We started with a nanobody modelled against a thioredoxin family protein from Betaproteobacteria, resting on it mainly through CDR2, CDR3 and the neighbouring framework.

The target sequence: MNTLSRVLTGLLFALLSSLGVAQDLPTKFDPHRDAAKDVTTAQSLAKATGRRVLVDVGGEWCVWCRMLDRFIASQPPIRALIDSQYVWVKVNYSPENKNTAVLSRWPKIRGYPYLLVLDGAGKLLHAQGVQGLETETEKEADENYDPDRVMAFLNRYATATSVPAQHY

The starting binder: EVQLVESGGGVVQPGGSLRLSCAASGFTFRHSDTAWYRQAAGIERELIASILIRGRTYYVDSVKGRFTISRDNSENTMYLQMNSLRAEDTGLYYCARLNNADSFKYYWGQGTLVTVSS

Predicted complex (target, then binder):
């Protein structure tokens, strides 16, 4: 690899990052989005980067969904693991848009938030209800989730390698 | 039959305080996940605060530090203490019994109106 090739590769990577392909995914539960399209986008990105898709099903109405978002934001090791191993995609479920077409592809959801781990081809690897992630002890609401349980879940289903050579 | 009845709404100046009450029948607050929601004109009903079965509370950022949710299990009543009220707090306030398995089958009261105006 010559010096010019390394510079061109670095510039192309920076330009692709600035074009914000990954920025098209929702940061909130949004009833106005097409979740089937968002999941397809997340699958393509996961395949290109050797990551899993983490589908987060819920709504802005959902107390436990809001608590999960706040919890993850407060846990740098968990956030780093998600960012490195997963493409996080929020799928709205609300009276305004139930996203029935995409949600009917998966097991019935018994409560929210509901987390689904897909591979880059969209194969369901795991479905995770909130019950297995909650703390067993009395804590303030901002600490409703158990860091060790969340960490164990994420580590179990992360890819063994996230190196580019695993793009499919 | 599950029923919730809100009360305590009214007109108040900015910076003022109000205390909302939610009386329940057909269930107990001690054994239920419950919350307050607010609906302003032209806006979807929004979560404000919750108190869960085990006593954990949650507040949305816009009210945290100003509002306090509580319950009196002996009176089977839930409360929302609202301090430092702002114009954007104006709306119809609902109490609800939550259902994590089917969020659209919450039990709702009819609401109590809070108007914050100078």
């Amino acid at each position: 690899m010559n010096t010019l090739s390394r510079v061109l590769t670095g510039l192309l990577f920076a330009l692709l990052s600035s074009l914000g392909v990954a920025q098209d995914l929702p940061t909130k539960f949004d009833p106005h989005r097409d979740a089937a399209k968002d999941v397809t986008t997340a699958q393509s990105l996961a395949k290109a980067t050797g990551r899993r898709v983490l589908v987060d099903v819920g709504g802005e109405w959902c107390v436990w969904c809001r608590m999960l978002d706040r919890f993850i934001a407060s846990q740098p090791p968990i956030r780093a693991l998600i960012d490195s191993q997963y493409v996080w995609v929020k799928v709205n479920y609300s009276p305004e848009n139930k996203n029935t077409a995409v949600l009917s592809r998966w097991p019935k959801i018994r409560g929210y938030p509901y987390l689904l781990v897909l591979d880059g081809a969209g194969k369901l690897l795991h479905a995770q209800g909130v019950q297995g992630l909650e703390t067993e002890t009395e804590k303030e609401a901002d600490e409703n989730y158990d860091p060790d349980r969340v960490m164990a879940f994420l580590n179990r289903y992360a890819t063994a390698t996230s190196v580019p050579a695993q793009h499919y | 039959e599950v029923q919730l009845v809100e009360s305590g709404g009214g007109v108040v100046q900015p910076g003022g305080s109000l205390r909302l009450s939610c009386a329940a029948s057909g269930f107990t607050f001690r054994h239920s996940d419950t919350a307050w929601y607010r609906q302003a004109a032209g806006i979807e009903r929004e979560l404000i605060a919750s108190i869960l079965i085990r006593g954990r509370t949650y507040y949305v950022d816009s009210v945290k530090g100003r509002f306090t949710i509580s319950r009196d299990n002996s009176e089977n009543t839930m409360y929302l203490q609202m301090n430092s009220l702002r114009a954007e707090d104006t709306g119809l306030y609902y109490c609800a019994r939550l259902n994590n398995a089917d969020s659209f089958k919450y039990y709702w009261g009819q609401g109590t109106l809070v108007t914050v105006s100078s």

Nothing was measured in a lab: every structure was predicted, and every effect was judged by computation. Numbering runs sequentially along each chain and follows no antibody scheme.

The binder's CDR2 lay across a helical patch formed by target V63, W64, R66, M67 and R70, and reached a loop around target A141 and N144. Its CDR3 covered target W61 and W64 and extended to the stretch from target Y93 to K98.

The first candidate carried S50F in CDR2, where serine rested against target V63. Computed binding went down sharply. The phenylalanine touched target V63 and M67, but binder Y58 lost its contact with V63, suggesting that the ring crowded its neighbours.

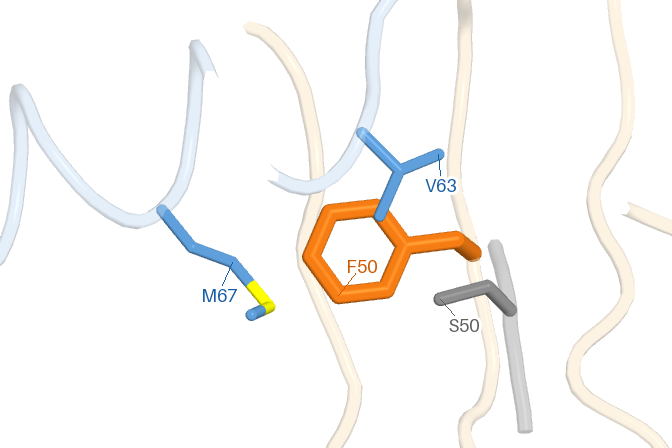
S50F beside target V63 and M67, with the old side chain gray, the new one orange and target residues blue. Throughout, dashed lines are the polar contacts of just the one model drawn; the text follows the consensus of the predictions, so the two can differ.

S50R replaced the same serine, next to target V63, with arginine. This scored far below the starting design. The binder could not be placed reliably; a long, charged side chain was probably hard to fit against this nonpolar patch.

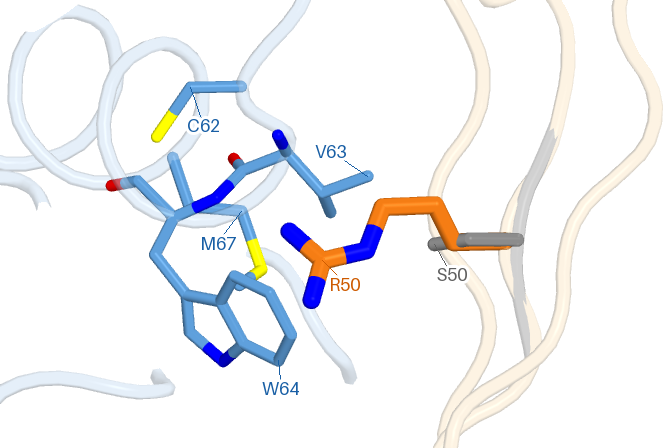
S50R, laid onto the earlier pose, with target C62, V63, W64 and M67.

In CDR3, F104E exchanged a ring that lay against target Y93, S94, P95 and K98. The predicted effect was positive, and this became the running best. Glutamate kept the contact with P95 and formed a salt bridge with K98, so pairing with the lysine's charge seemed worth more than broad aromatic packing.

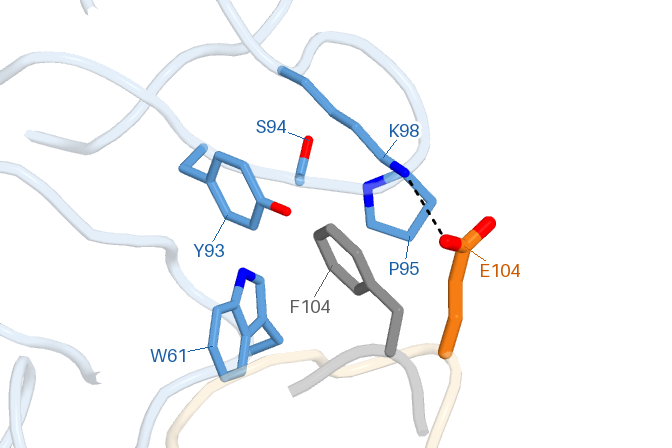
F104E with target Y93, S94, P95 and K98.

With F104E carried forward, S50R was tried on a serine that now only grazed target V63. The mutation was predicted to diminish binding greatly. Again no dependable pose emerged, consistent with there being little room at this position.

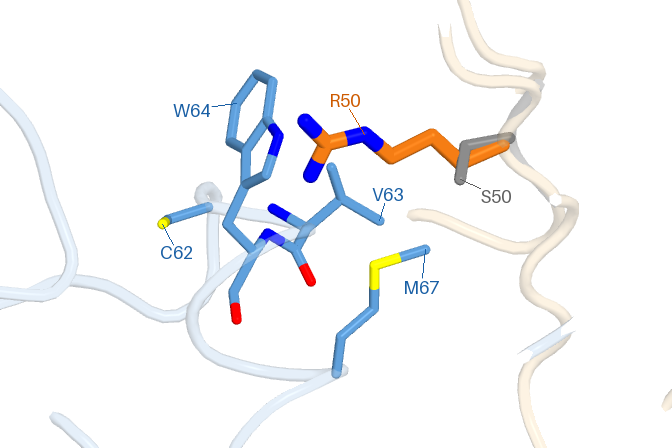
S50R, overlaid on the earlier pose, near target C62, V63, W64 and M67.

D102F changed a CDR3 aspartate that brushed target W61. The candidate scored below the running best. Its ring reached target Y93, but binder D33 and L98 stopped packing against target W64, and D33 came near the like charge of target E143. Those costs may have outweighed the new contact.

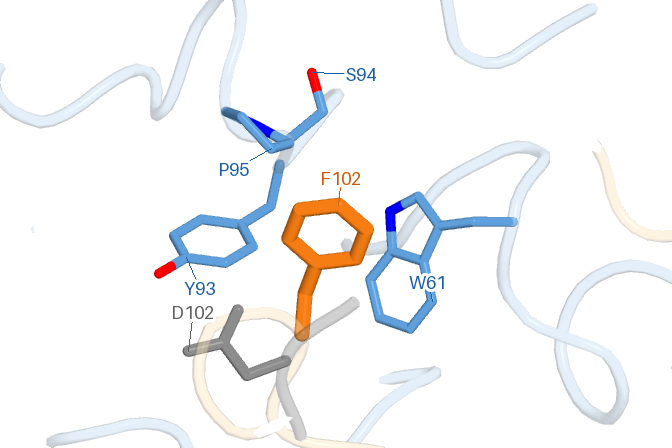
D102F with target W61, Y93, S94 and P95.

In CDR2, R56S removed an arginine that hydrogen-bonded to the backbone of target T137 and E143 and leaned on N144. Computed binding hardly moved, and the arginine stayed. Serine only skimmed target E140, implying that the arginine's contacts brought little net benefit.

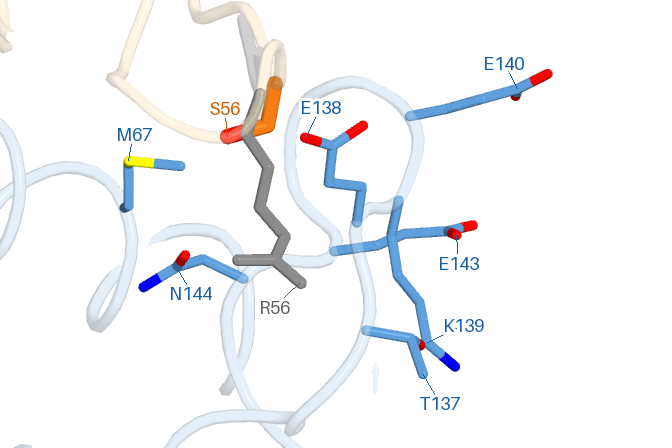
R56S with target T137, E140, E143 and N144.

Y58R replaced the CDR2 tyrosine spread across target V63, R66, M67 and R70. The predicted effect was strongly negative. No reliable arrangement was found, plausibly because the mutation removed a broad packing surface and brought positive charge toward two target arginines.

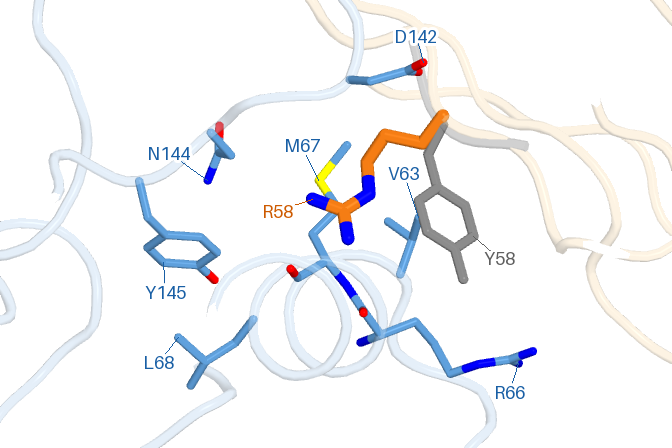
Y58R, laid onto the earlier pose, with target V63, R66 and M67.

Next came N99P, at a CDR3 asparagine in faint contact with target W61 and W64. Computed binding went down. Proline made no lasting contact, the binder shifted, and its L98 came away from target W64. The constrained backbone may have reshaped the loop.

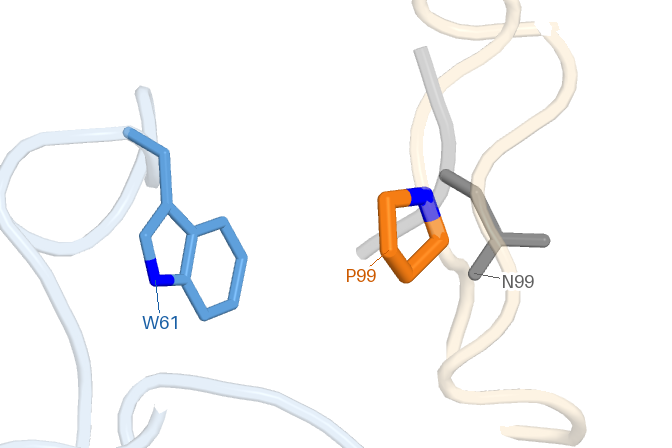
N99P beside target W61.

R56T returned to the arginine that reached target T137, E143 and N144. It scored above the running best and was kept alongside F104E. Threonine hydrogen-bonded to the backbone of target A141 and packed against E143. Since serine had brought no gain, threonine's extra methyl group probably helped by adding packing or orienting the hydroxyl.

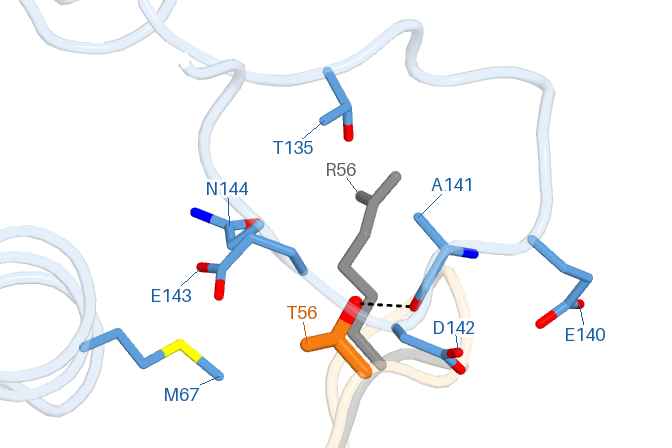
R56T with target A141, E143 and N144.

S103P altered a CDR3 serine resting on target W61. This mutation was predicted to boost binding, and it joined the running best. Proline touched both target W61 and P95, while new hydrogen bonds linked binder D33 to target W64 and binder R54 to target N144. Its ring likely suited the nonpolar surface and may have steadied the loop.

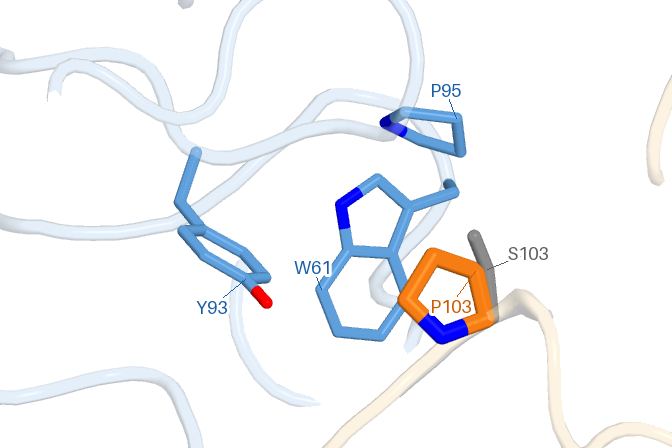
S103P with target W61, Y93 and P95.

R54E reversed the charge of a CDR2 arginine that hydrogen-bonded to target T135 and N144 and, backbone to backbone, to A141. The predicted effect was negative. Glutamate lost those bonds and merely lay against target E138. An acid was probably a poor partner for this already acidic loop.

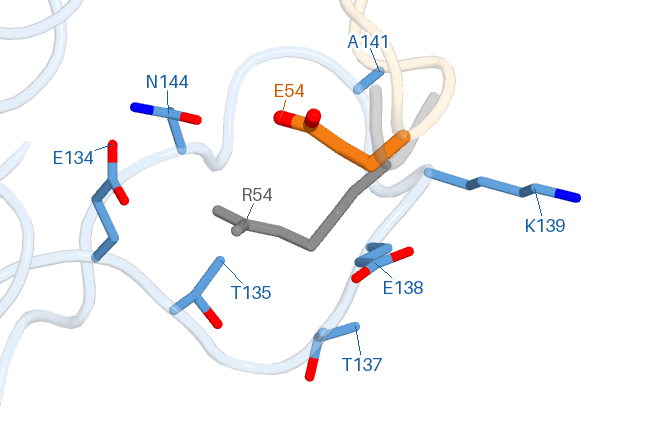
R54E with target T135, E138, A141 and N144.

Y59H changed a CDR2 tyrosine whose backbone hydrogen-bonded to target R70. It scored level with the running best and was not retained. Histidine preserved the bond, as expected of a contact made by the main chain.

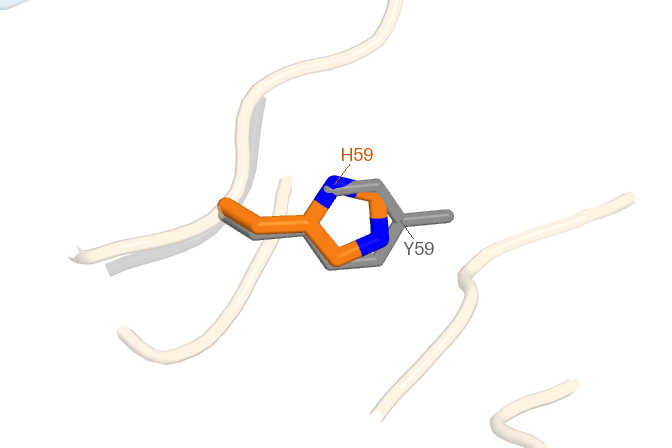
Y59H, with no target residue close enough to be drawn.

In CDR3, N100M replaced an asparagine that touched target W64 and shared a backbone hydrogen bond with target Y112. Computed binding stayed about the same, so asparagine remained. Methionine kept both contacts and added target G111 and V130, while binder D33 lost its hydrogen bond to W64, possibly cancelling the gain.

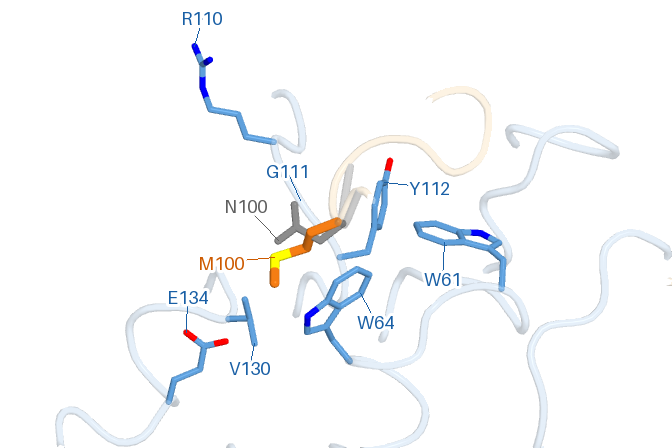
N100M with target W64, G111, Y112 and V130.

Y58P put proline in place of the tyrosine covering target V63, R66, M67 and R70. The candidate fell far below the running best. Only the M67 contact survived at that position. Together with Y58R, this pointed to the tyrosine as an anchor, although proline may also have strained the backbone.

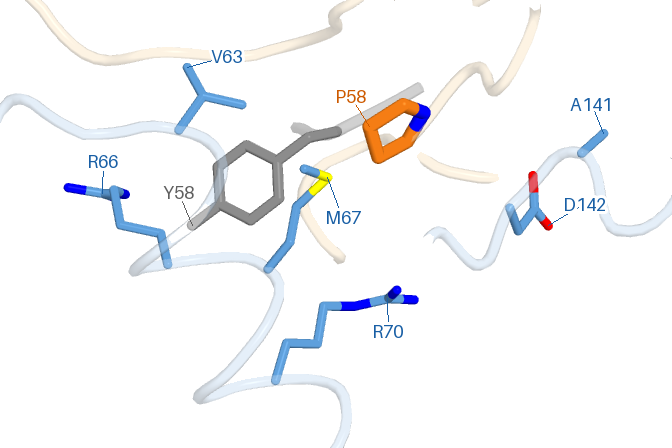
Y58P with target V63, R66, M67 and R70.

G55N added a side chain where a CDR2 glycine lightly met target A141. The predicted effect was neutral, and glycine stayed. Asparagine found no steady partner, and binder R54 and T56 lost their hydrogen bonds to A141. The contacts did not explain why this cost so little.

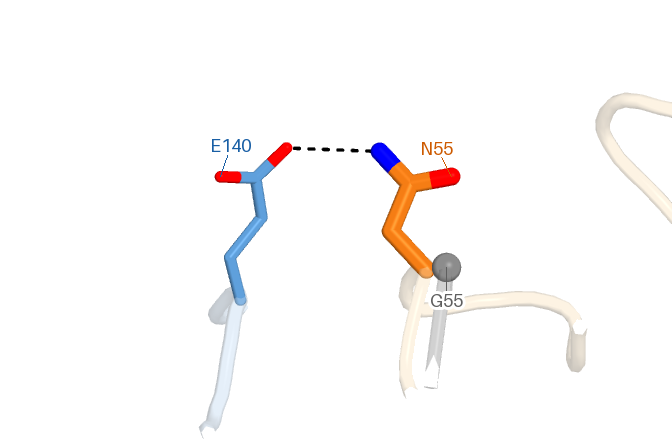
G55N beside target E140.

L52Y enlarged a CDR2 leucine nestled among target W64, M67 and N144. It was predicted to diminish binding. Tyrosine kept only W64, while binder R54 and T56 lost hydrogen bonds to the target loop. The ring probably fitted less well between helix and loop than leucine did.

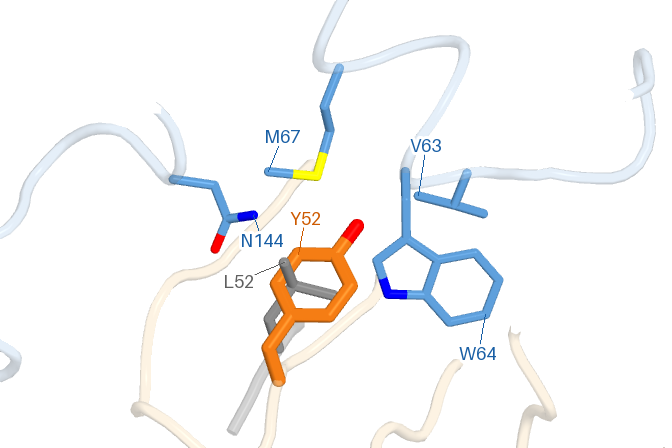
L52Y with target V63, W64, M67 and N144.

N100R revisited the asparagine contacting target W64 and Y112. Computed binding was essentially unchanged, and the running best stood. Arginine kept those contacts, reached target G111 and V130, and formed a salt bridge with target E134. As with methionine, binder D33 lost its hydrogen bond to W64, which may have offset the additions.

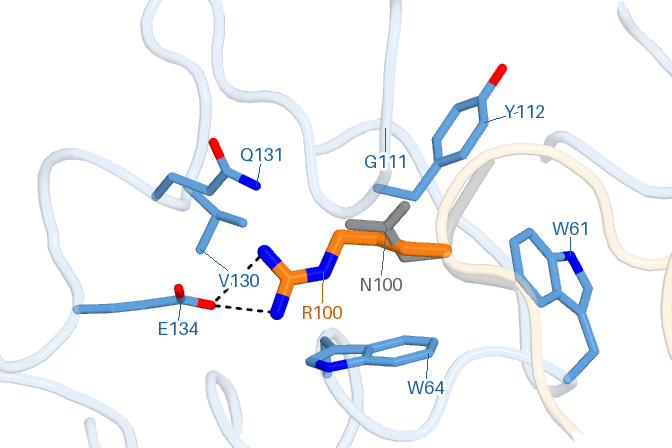
N100R with target W64, G111, Y112, V130 and E134.

Y59Q substituted glutamine for the tyrosine whose backbone bonded to target R70. The candidate scored on a par with the running best and was set aside. The bond persisted, again suggesting that the side chain mattered little.

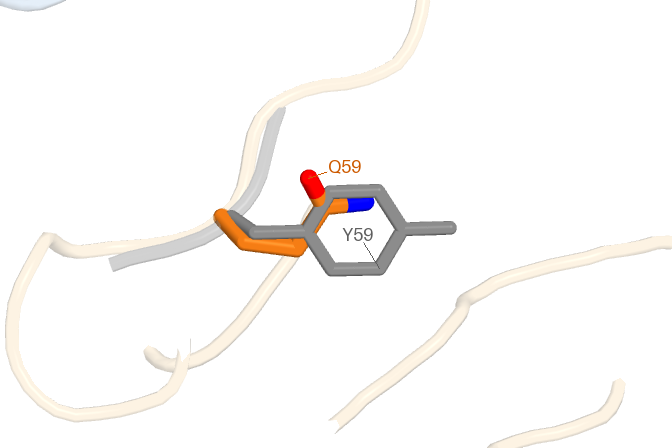
Y59Q, with no target residue near enough to appear.

The best design overall combined R56T/S103P/F104E. It scored far above the start, and its interface was predicted with confidence.

Its sequence: EVQLVESGGGVVQPGGSLRLSCAASGFTFRHSDTAWYRQAAGIERELIASILIRGTTYYVDSVKGRFTISRDNSENTMYLQMNSLRAEDTGLYYCARLNNADPEKYYWGQGTLVTVSS

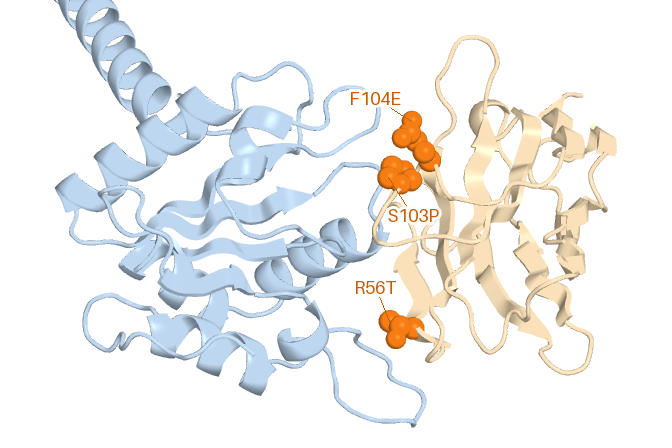
The whole final complex, with the target pale blue, the binder pale orange and the side chains of R56T/S103P/F104E as orange spheres.

So what did this target want from a binder? On the target's helix, the predictions favored a broad aromatic side chain at binder position 58, leucine at 52 and a small residue at 50. Along the target's acidic loop, they favored hydrogen bonds from binder R54 and a short, branched threonine at 56. In CDR3, they favored proline at 103 against target W61 and P95, and an acid at 104 facing target K98, while binder D33, L98 and N100 covered target W64.

The predictions argued most strongly against adding bulk at binder position 50 or giving up the ring at 58. They also disfavored tyrosine at 52, an acid at 54, proline at 99 and phenylalanine at 102. Binder positions 55, 59 and 100 tolerated the mutations tried, and position 100 showed that extra contacts alone did not guarantee stronger predicted binding.